# Designing a minibinder against a SocA-like Panacea domain

The surface this binder covered was a mix of short stretches of helix and the loops between them, with aromatic and aliphatic side chains lying among lysines, arginines and aspartates. It belongs to an antitoxin SocA-like Panacea domain-containing protein from Alphaproteobacteria. All structures and binding effects here were computed with a model, and none was measured.

Target sequence: MTTVSSQTVANAFISLAKQRNKMLTPMQVLKLVYLAHGWTLGYTGKPLIHDKIEAWKYGPVVPALYETIRAYRSAPIPYPVPAPPDEQLSDEQSDMIRRVYNTYENMDGIQLSNLTHQQNTPWDKIYNQGTGDWAGIPDTLIKEFYQKKVAANGEEA

Starting binder: QPLSPPEQDPELLDYVKLLLDELFGGGYDFDDLFDFVDDTMEYFASRGNDELFERVRRAKEWAKENRGFSLNDPEFRREFFRRIEQ

Computed backbone of the complex, before any changes:
Amino acid sequence: MTTVSSQTVANAFISLAKQRNKMLTPMQVLKLVYLAHGWTLGYTGKPLIHDKIEAWKYGPVVPALYETIRAYRSAPIPYPVPAPPDEQLSDEQSDMIRRVYNTYENMDGIQLSNLTHQQNTPWDKIYNQGTGDWAGIPDTLIKEFYQKKVAANGEEA
Amino acid sequence: QPLSPPEQDPELLDYVKLLLDELFGGGYDFDDLFDFVDDTMEYFASRGNDELFERVRRAKEWAKENRGFSLNDPEFRREFFRRIEQ
């Protein structure tokens, strides 16, 4: 299973929303992509995206994706964003993204931000009350956290 | 362990504005706005960014005097952002 760009995953979320007559804000897209990466690590032990993830003041951020979508500002994102060509999601990756969308579809960007920057999350361990501002969040911490969530919930990928 | 440098302040302001846009559009109240703004001011102060701190402080003080608006009102949002952007 090959990792993909965060933009390819973002476009999958944008497409799912559009199929349901909804549009996602930039903040929703940012957090959903992170969550999809986390649950993929939890269920499969393997990363979904190859882009770096950093601990920012209000939660984990994929800076490459942020740079791509920051131009939309507050506007819901109506069309696919620029992404590397020739990336294809596997059926397993697409299913995970759909399950993540279904789980979080009713949360706004503030709720998703709050969810992902709570105490004892991978973000919290790196951000460390500000001393780790802008530092990378390693996949090993994200995997450990989401593997525990999978075990506690009894869910299978 | 590498840290992102503080010279990314323009990107940080844009990131804060994304959260403000969610807050203004999401049915939150003035108490929610002021909690977020206070947290953001503490963050800018901790980074030594007096300019961004002052912009947010001025926007907060203006908002305190303008509670008659709905947070969804486009004029309120425009006036609040104007103070942060200048």

The 86-residue binder met the target mainly through its first two helices and the loop joining them. A script chose the swaps, and each variant was built on and compared with the parent sequence, meaning the best design up to that point.

1. Within the binder, the L19Q swap decreased predicted affinity for the target. L19, in helix 1, had rested against the target's M27, Y58 and I110. Glutamine still reached the first two but lost I110, and the binder's Y15 also let go of the target's M27. A polar amide was probably a poor substitute for leucine among such greasy neighbours.

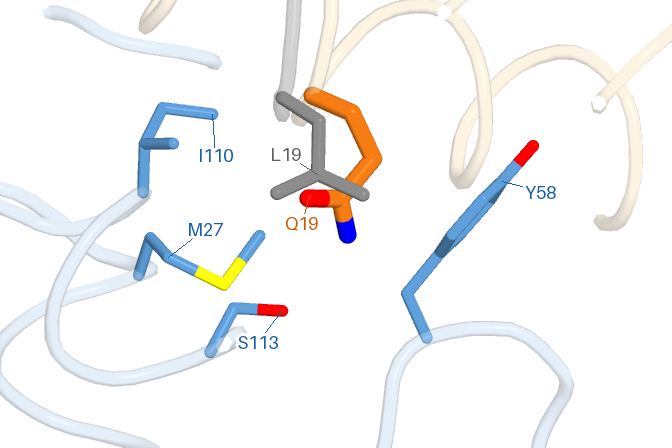
L19Q beside the target's M27, Y58 and I110, with the old side chain in gray, the new one in orange and target residues in blue. Each close-up shows one of several predicted models, with close polar atoms joined by dashes; the text counts only contacts that most of the models share.

2. With the parent sequence as the baseline, F36H left predicted affinity about where it was. The phenylalanine in helix 2 had leaned on the target's Y58, whereas histidine touched the target's I110. A smaller, more polar ring seemed tolerable here, perhaps because it traded one contact for another. The starting design remained the parent sequence.

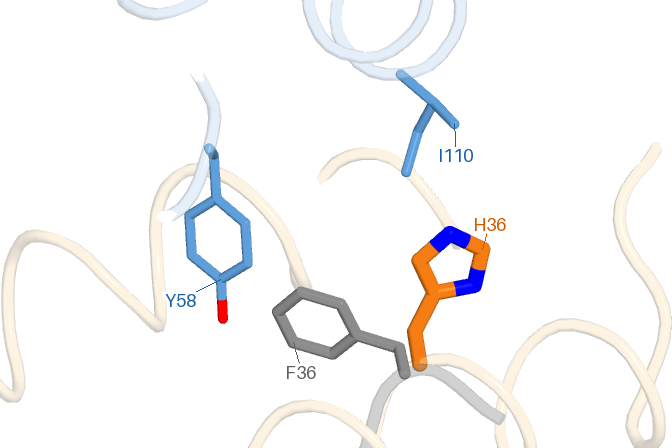
F36H with the target's Y58 and I110.

3. The sequence containing D39S was predicted to bind the target more tightly. In helix 2, D39 had formed a salt bridge with the target's K57 and a hydrogen bond with its Y58. Serine gave up the charge but hydrogen-bonded to both. Meanwhile the binder's L12 gained contact with the target's K57, and its V16 with Y58. A small hydroxyl side chain may have let the binder settle more snugly around this loop. D39S was carried forward.

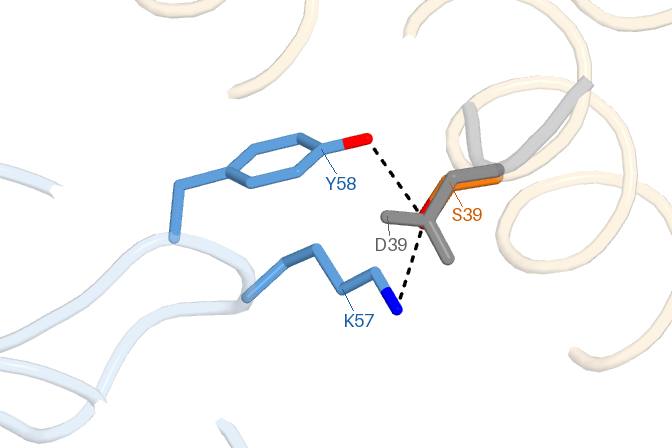
D39S with the target's K57 and Y58.

4. The Y43I variant showed greatly reduced binding in the model. Y43, further along helix 2, had lain against the target's K57 and D133 and hydrogen-bonded to D133 and W134. Isoleucine kept only the K57 contact. Short and without a polar tip, it apparently could not span the target's two loops as tyrosine had.

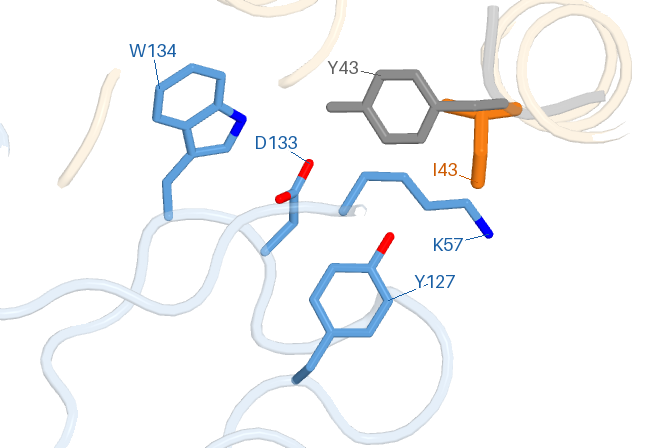
Y43I with the target's K57, Y127, D133 and W134.

5. When Y15F+L23A went in, the prediction was looser binding. Both swaps were in helix 1. Phenylalanine preserved the tyrosine's contacts with the target's M27, W56, V61 and Y66 but, lacking the hydroxyl, lost its hydrogen bond to the target's K31. Alanine only grazed the target's I110, which L23 had pressed against. Either loss could have been responsible.

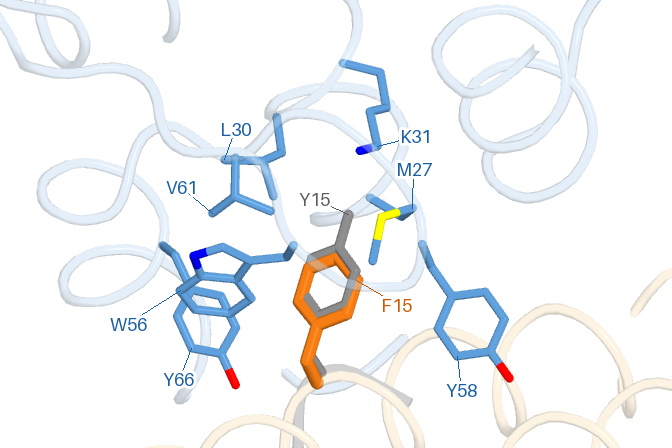
Y15F with target residues including M27, K31, W56, V61 and Y66.

6. The F36W swap sharply decreased the binder's computed affinity. Tryptophan touched more of the target than phenylalanine had, adding I110 and N114 to Y58, but the backbone hydrogen bond to Y58 disappeared. So did the bond between the binder's Y15 and the target's K31. Since histidine had been tolerated here, the likely problem was bulk, with the larger ring disturbing the fit around it.

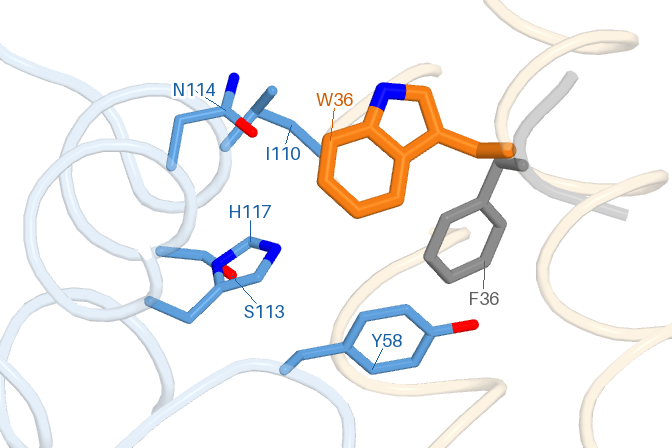
F36W with target residues including Y58, I110 and N114.

7. Relative to the parent sequence, Y28L lowered predicted affinity by a wide margin. The binder's Y28, in the loop between helices 1 and 2, had covered the target's D108 and I110 and hydrogen-bonded to D108. Leucine lost D108 altogether and hardly reached I110. With no other contacts changing, this suggested that the tyrosine's reach and hydroxyl made it an anchor in its own right.

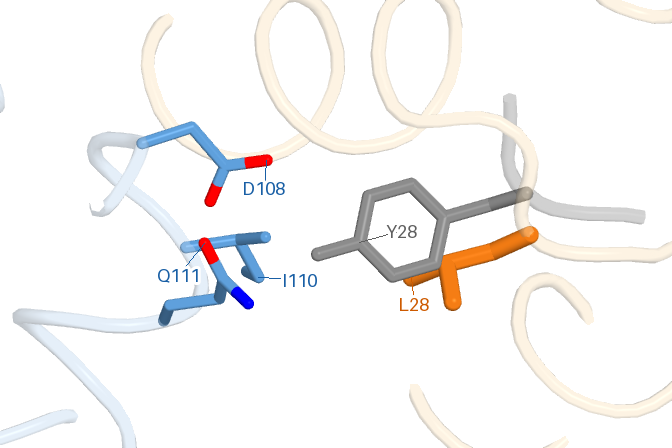
The binder's Y28L with the target's D108, I110 and Q111.

8. The sequence containing Y43W bound more loosely in the model. Tryptophan kept the contact with the target's K57 and the hydrogen bond to D133, but lay against W134 without hydrogen-bonding to it. The binder's Y15 also lost its bond to the target's K31. The drop was smaller than with isoleucine, as might be expected if a ring with a hydrogen-bond donor could do part of tyrosine's job.

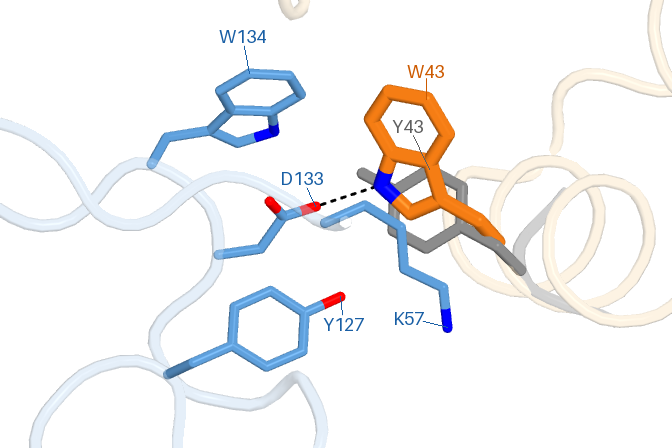
Y43W with the target's K57, Y127, D133 and W134.

9. The E11A+E22L variant showed much weaker predicted binding. Near the start of helix 1, alanine removed a like-charge pairing with the target's E67 and touched its W134. Near the other end, leucine kept the glutamate's packing against the target's T25, M27, G109 and I110, but lost the hydrogen bonds to T25 and the G109 backbone. Those bonds may have been worth more than relief from nearby negative charges, though neither swap was tested alone.

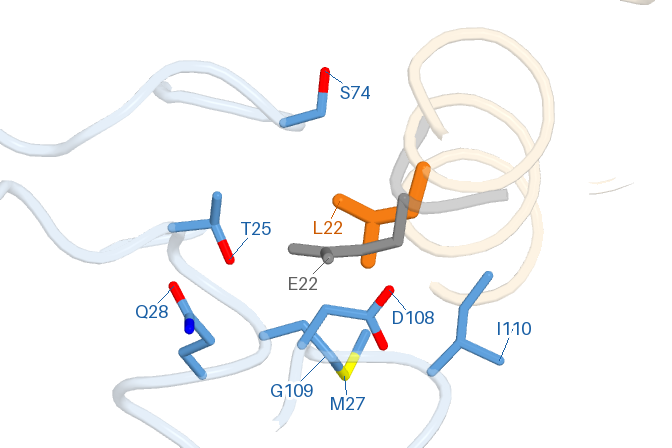
E22L with target residues including T25, M27, G109 and I110.

10. Introducing V16Y+Y43N gave far looser binding in the model. In helix 1, the tyrosine at 16 added the target's K57 to valine's contact with Y58. Asparagine at 43 still touched K57 and hydrogen-bonded to the target's D133, but lost the packing on D133 and the bond to W134. Every replacement for Y43 had now lost that W134 bond, although crowding from V16Y could also have contributed here.

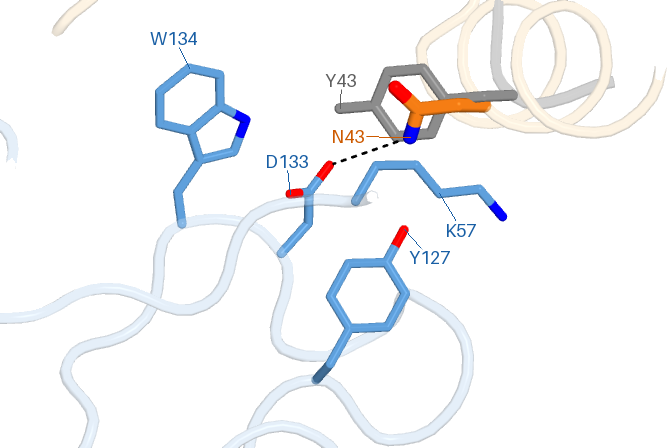
Y43N with the target's K57, Y127, D133 and W134.

11. The paired swaps E11D+E22Q greatly decreased the binder's predicted affinity. Aspartate at 11 stayed near the target's E67 while gaining a salt bridge to R70 and a backbone hydrogen bond to Y66. Glutamine at 22 kept the bond to the target's G109 backbone but lost the one to T25, along with the M27 contact. The binder's Y15 again parted from the target's K31. The new salt bridge evidently did not compensate, but the cost could not be assigned to either swap.

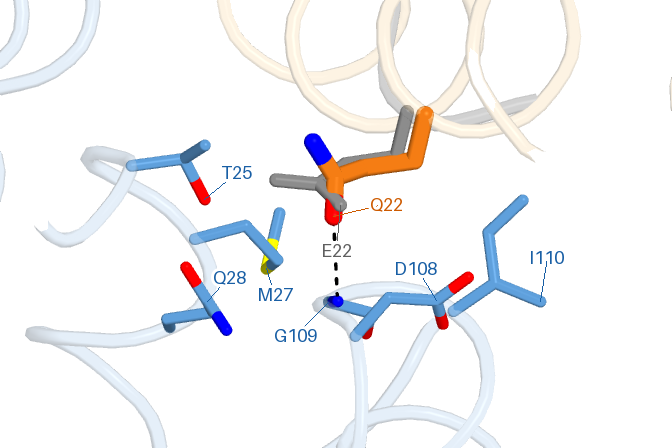
E22Q with target residues including T25, M27, G109 and I110.

12. Against the parent sequence, Q8W lowered computed affinity. Q8, early in helix 1, had touched the target's W134. Tryptophan found no stable contact with the target, and the binder's L12 and V16 lost their hold on the target's K57 and Y58. The big ring may have shifted this end of the helix while offering nothing in return.

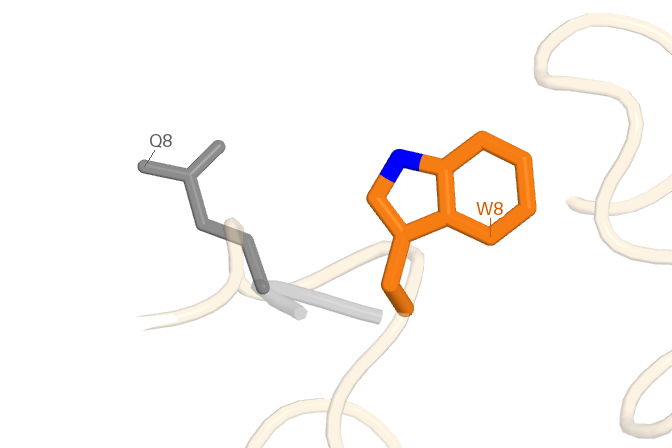
Q8W, with the old binder laid onto the new pose and no target residue near enough to draw.

13. The sequence containing L19R+L23E was predicted to bind far more loosely. The model could not place this variant with confidence, so its contacts could not be read. In the parent sequence both leucines had met the target's I110, and L19 had also met M27 and Y58. Putting charges against that nonpolar patch was probably costly, in line with L19Q.

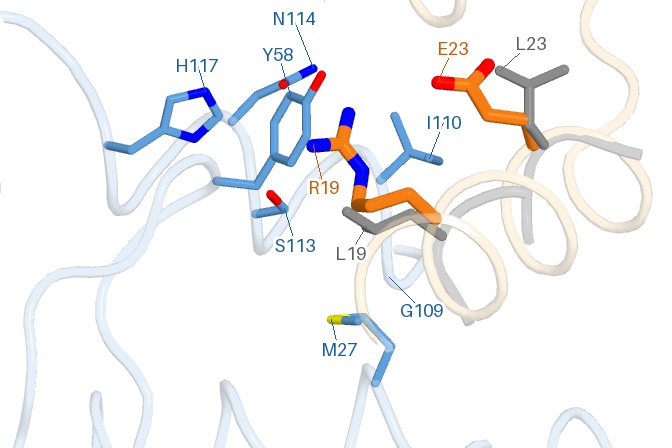
L19R+L23E laid onto the earlier design's pose, with target residues including M27, Y58 and I110.

14. The D14E+E22D variant showed improved binding in the model. At 14, in helix 1, glutamate lost the salt bridge to the target's R70 and only brushed Y66. At 22, the shorter aspartate gave up the target's M27 but kept the hydrogen bonds to T25 and the G109 backbone, and no longer sat close to the like charge of D108. Leucine and glutamine had also escaped that repulsion, but both had lost the T25 bond. The binder's K17 and D21 also gained packing against the target's R73. E22D offered the readier explanation, but neither swap was isolated, and both were carried forward.

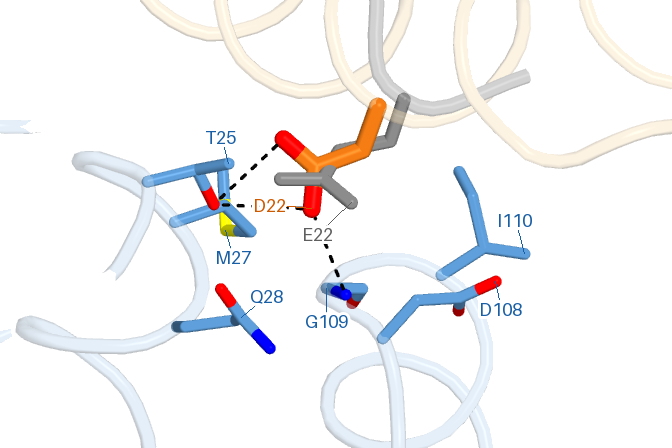
E22D with target residues including T25, D108, G109 and I110.

15. With S39L+R47I introduced, the model predicted much looser binding. Leucine at 39 touched the target's K57 and Y58 but could not make serine's hydrogen bonds. Isoleucine at 47, also in helix 2, lost arginine's salt bridge to the target's D133 and had no lasting contact in its place. Both swaps replaced polar interactions with hydrocarbon, and either or both may have caused the drop.

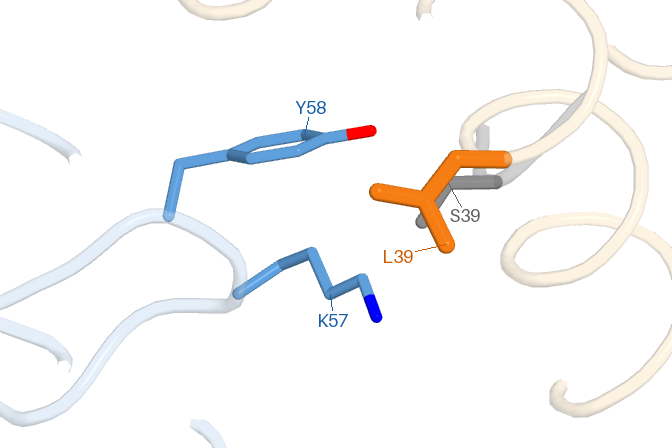
S39L with the target's K57 and Y58.

16. Within the binder, Q8K left predicted affinity essentially unaltered. Lysine touched the target's W134 as glutamine had, and the binder's S4 gained packing and a hydrogen bond there without any clear benefit. A slim, flexible side chain seemed to suit this position better than tryptophan. The parent sequence was kept.

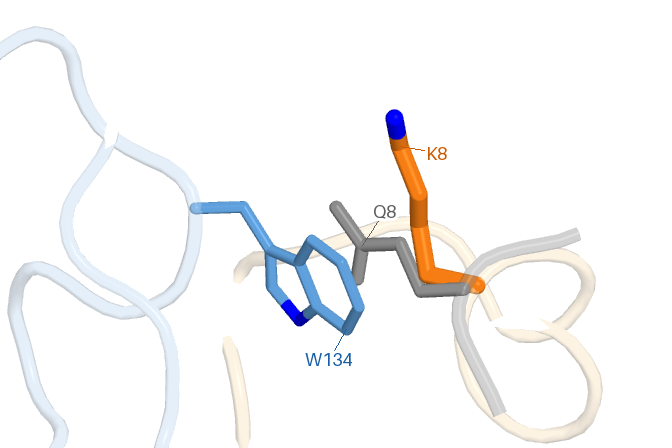
Q8K with the target's W134.

The best design overall was variant 14, carrying D14E+E22D+D39S. It was predicted to bind far better than the starting design, and its modelled interface was confident.

Final binder: QPLSPPEQDPELLEYVKLLLDDLFGGGYDFDDLFDFVDSTMEYFASRGNDELFERVRRAKEWAKENRGFSLNDPEFRREFFRRIEQ

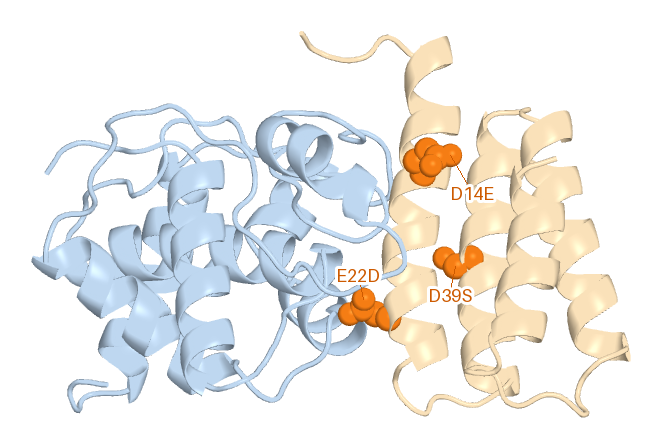
The whole final complex, with the target in pale blue, the binder in pale orange and the side chains that differ from the start as orange spheres.

So what does this target want from a binder? The predictions favor a nonpolar core with well-placed hydrogen bonds around it. In helix 1, they favor leucine at 19 against the target's M27, Y58 and I110. They also favor keeping the binder's Y15, which reaches the target's K31, and L23, which meets its I110, though these were only changed alongside other swaps. The clearest anchors were two other binder tyrosines, Y28 at the target's D108 and Y43 spanning its K57, D133 and W134.

At binder position 39, the predictions favor a small hydrogen-bonding serine over aspartate beside the target's K57 and Y58. On evidence from paired swaps only, they favor a short acid at 22 that holds the target's T25 and G109, and arginine at 47 facing its D133. Position 36 accepted phenylalanine or histidine, and position 8 glutamine or lysine.

The things to avoid, by these predictions, are tryptophan at 8, 36 or 43, polar or charged side chains at 19, and aliphatic replacements for the hydrogen-bonding residues around the core.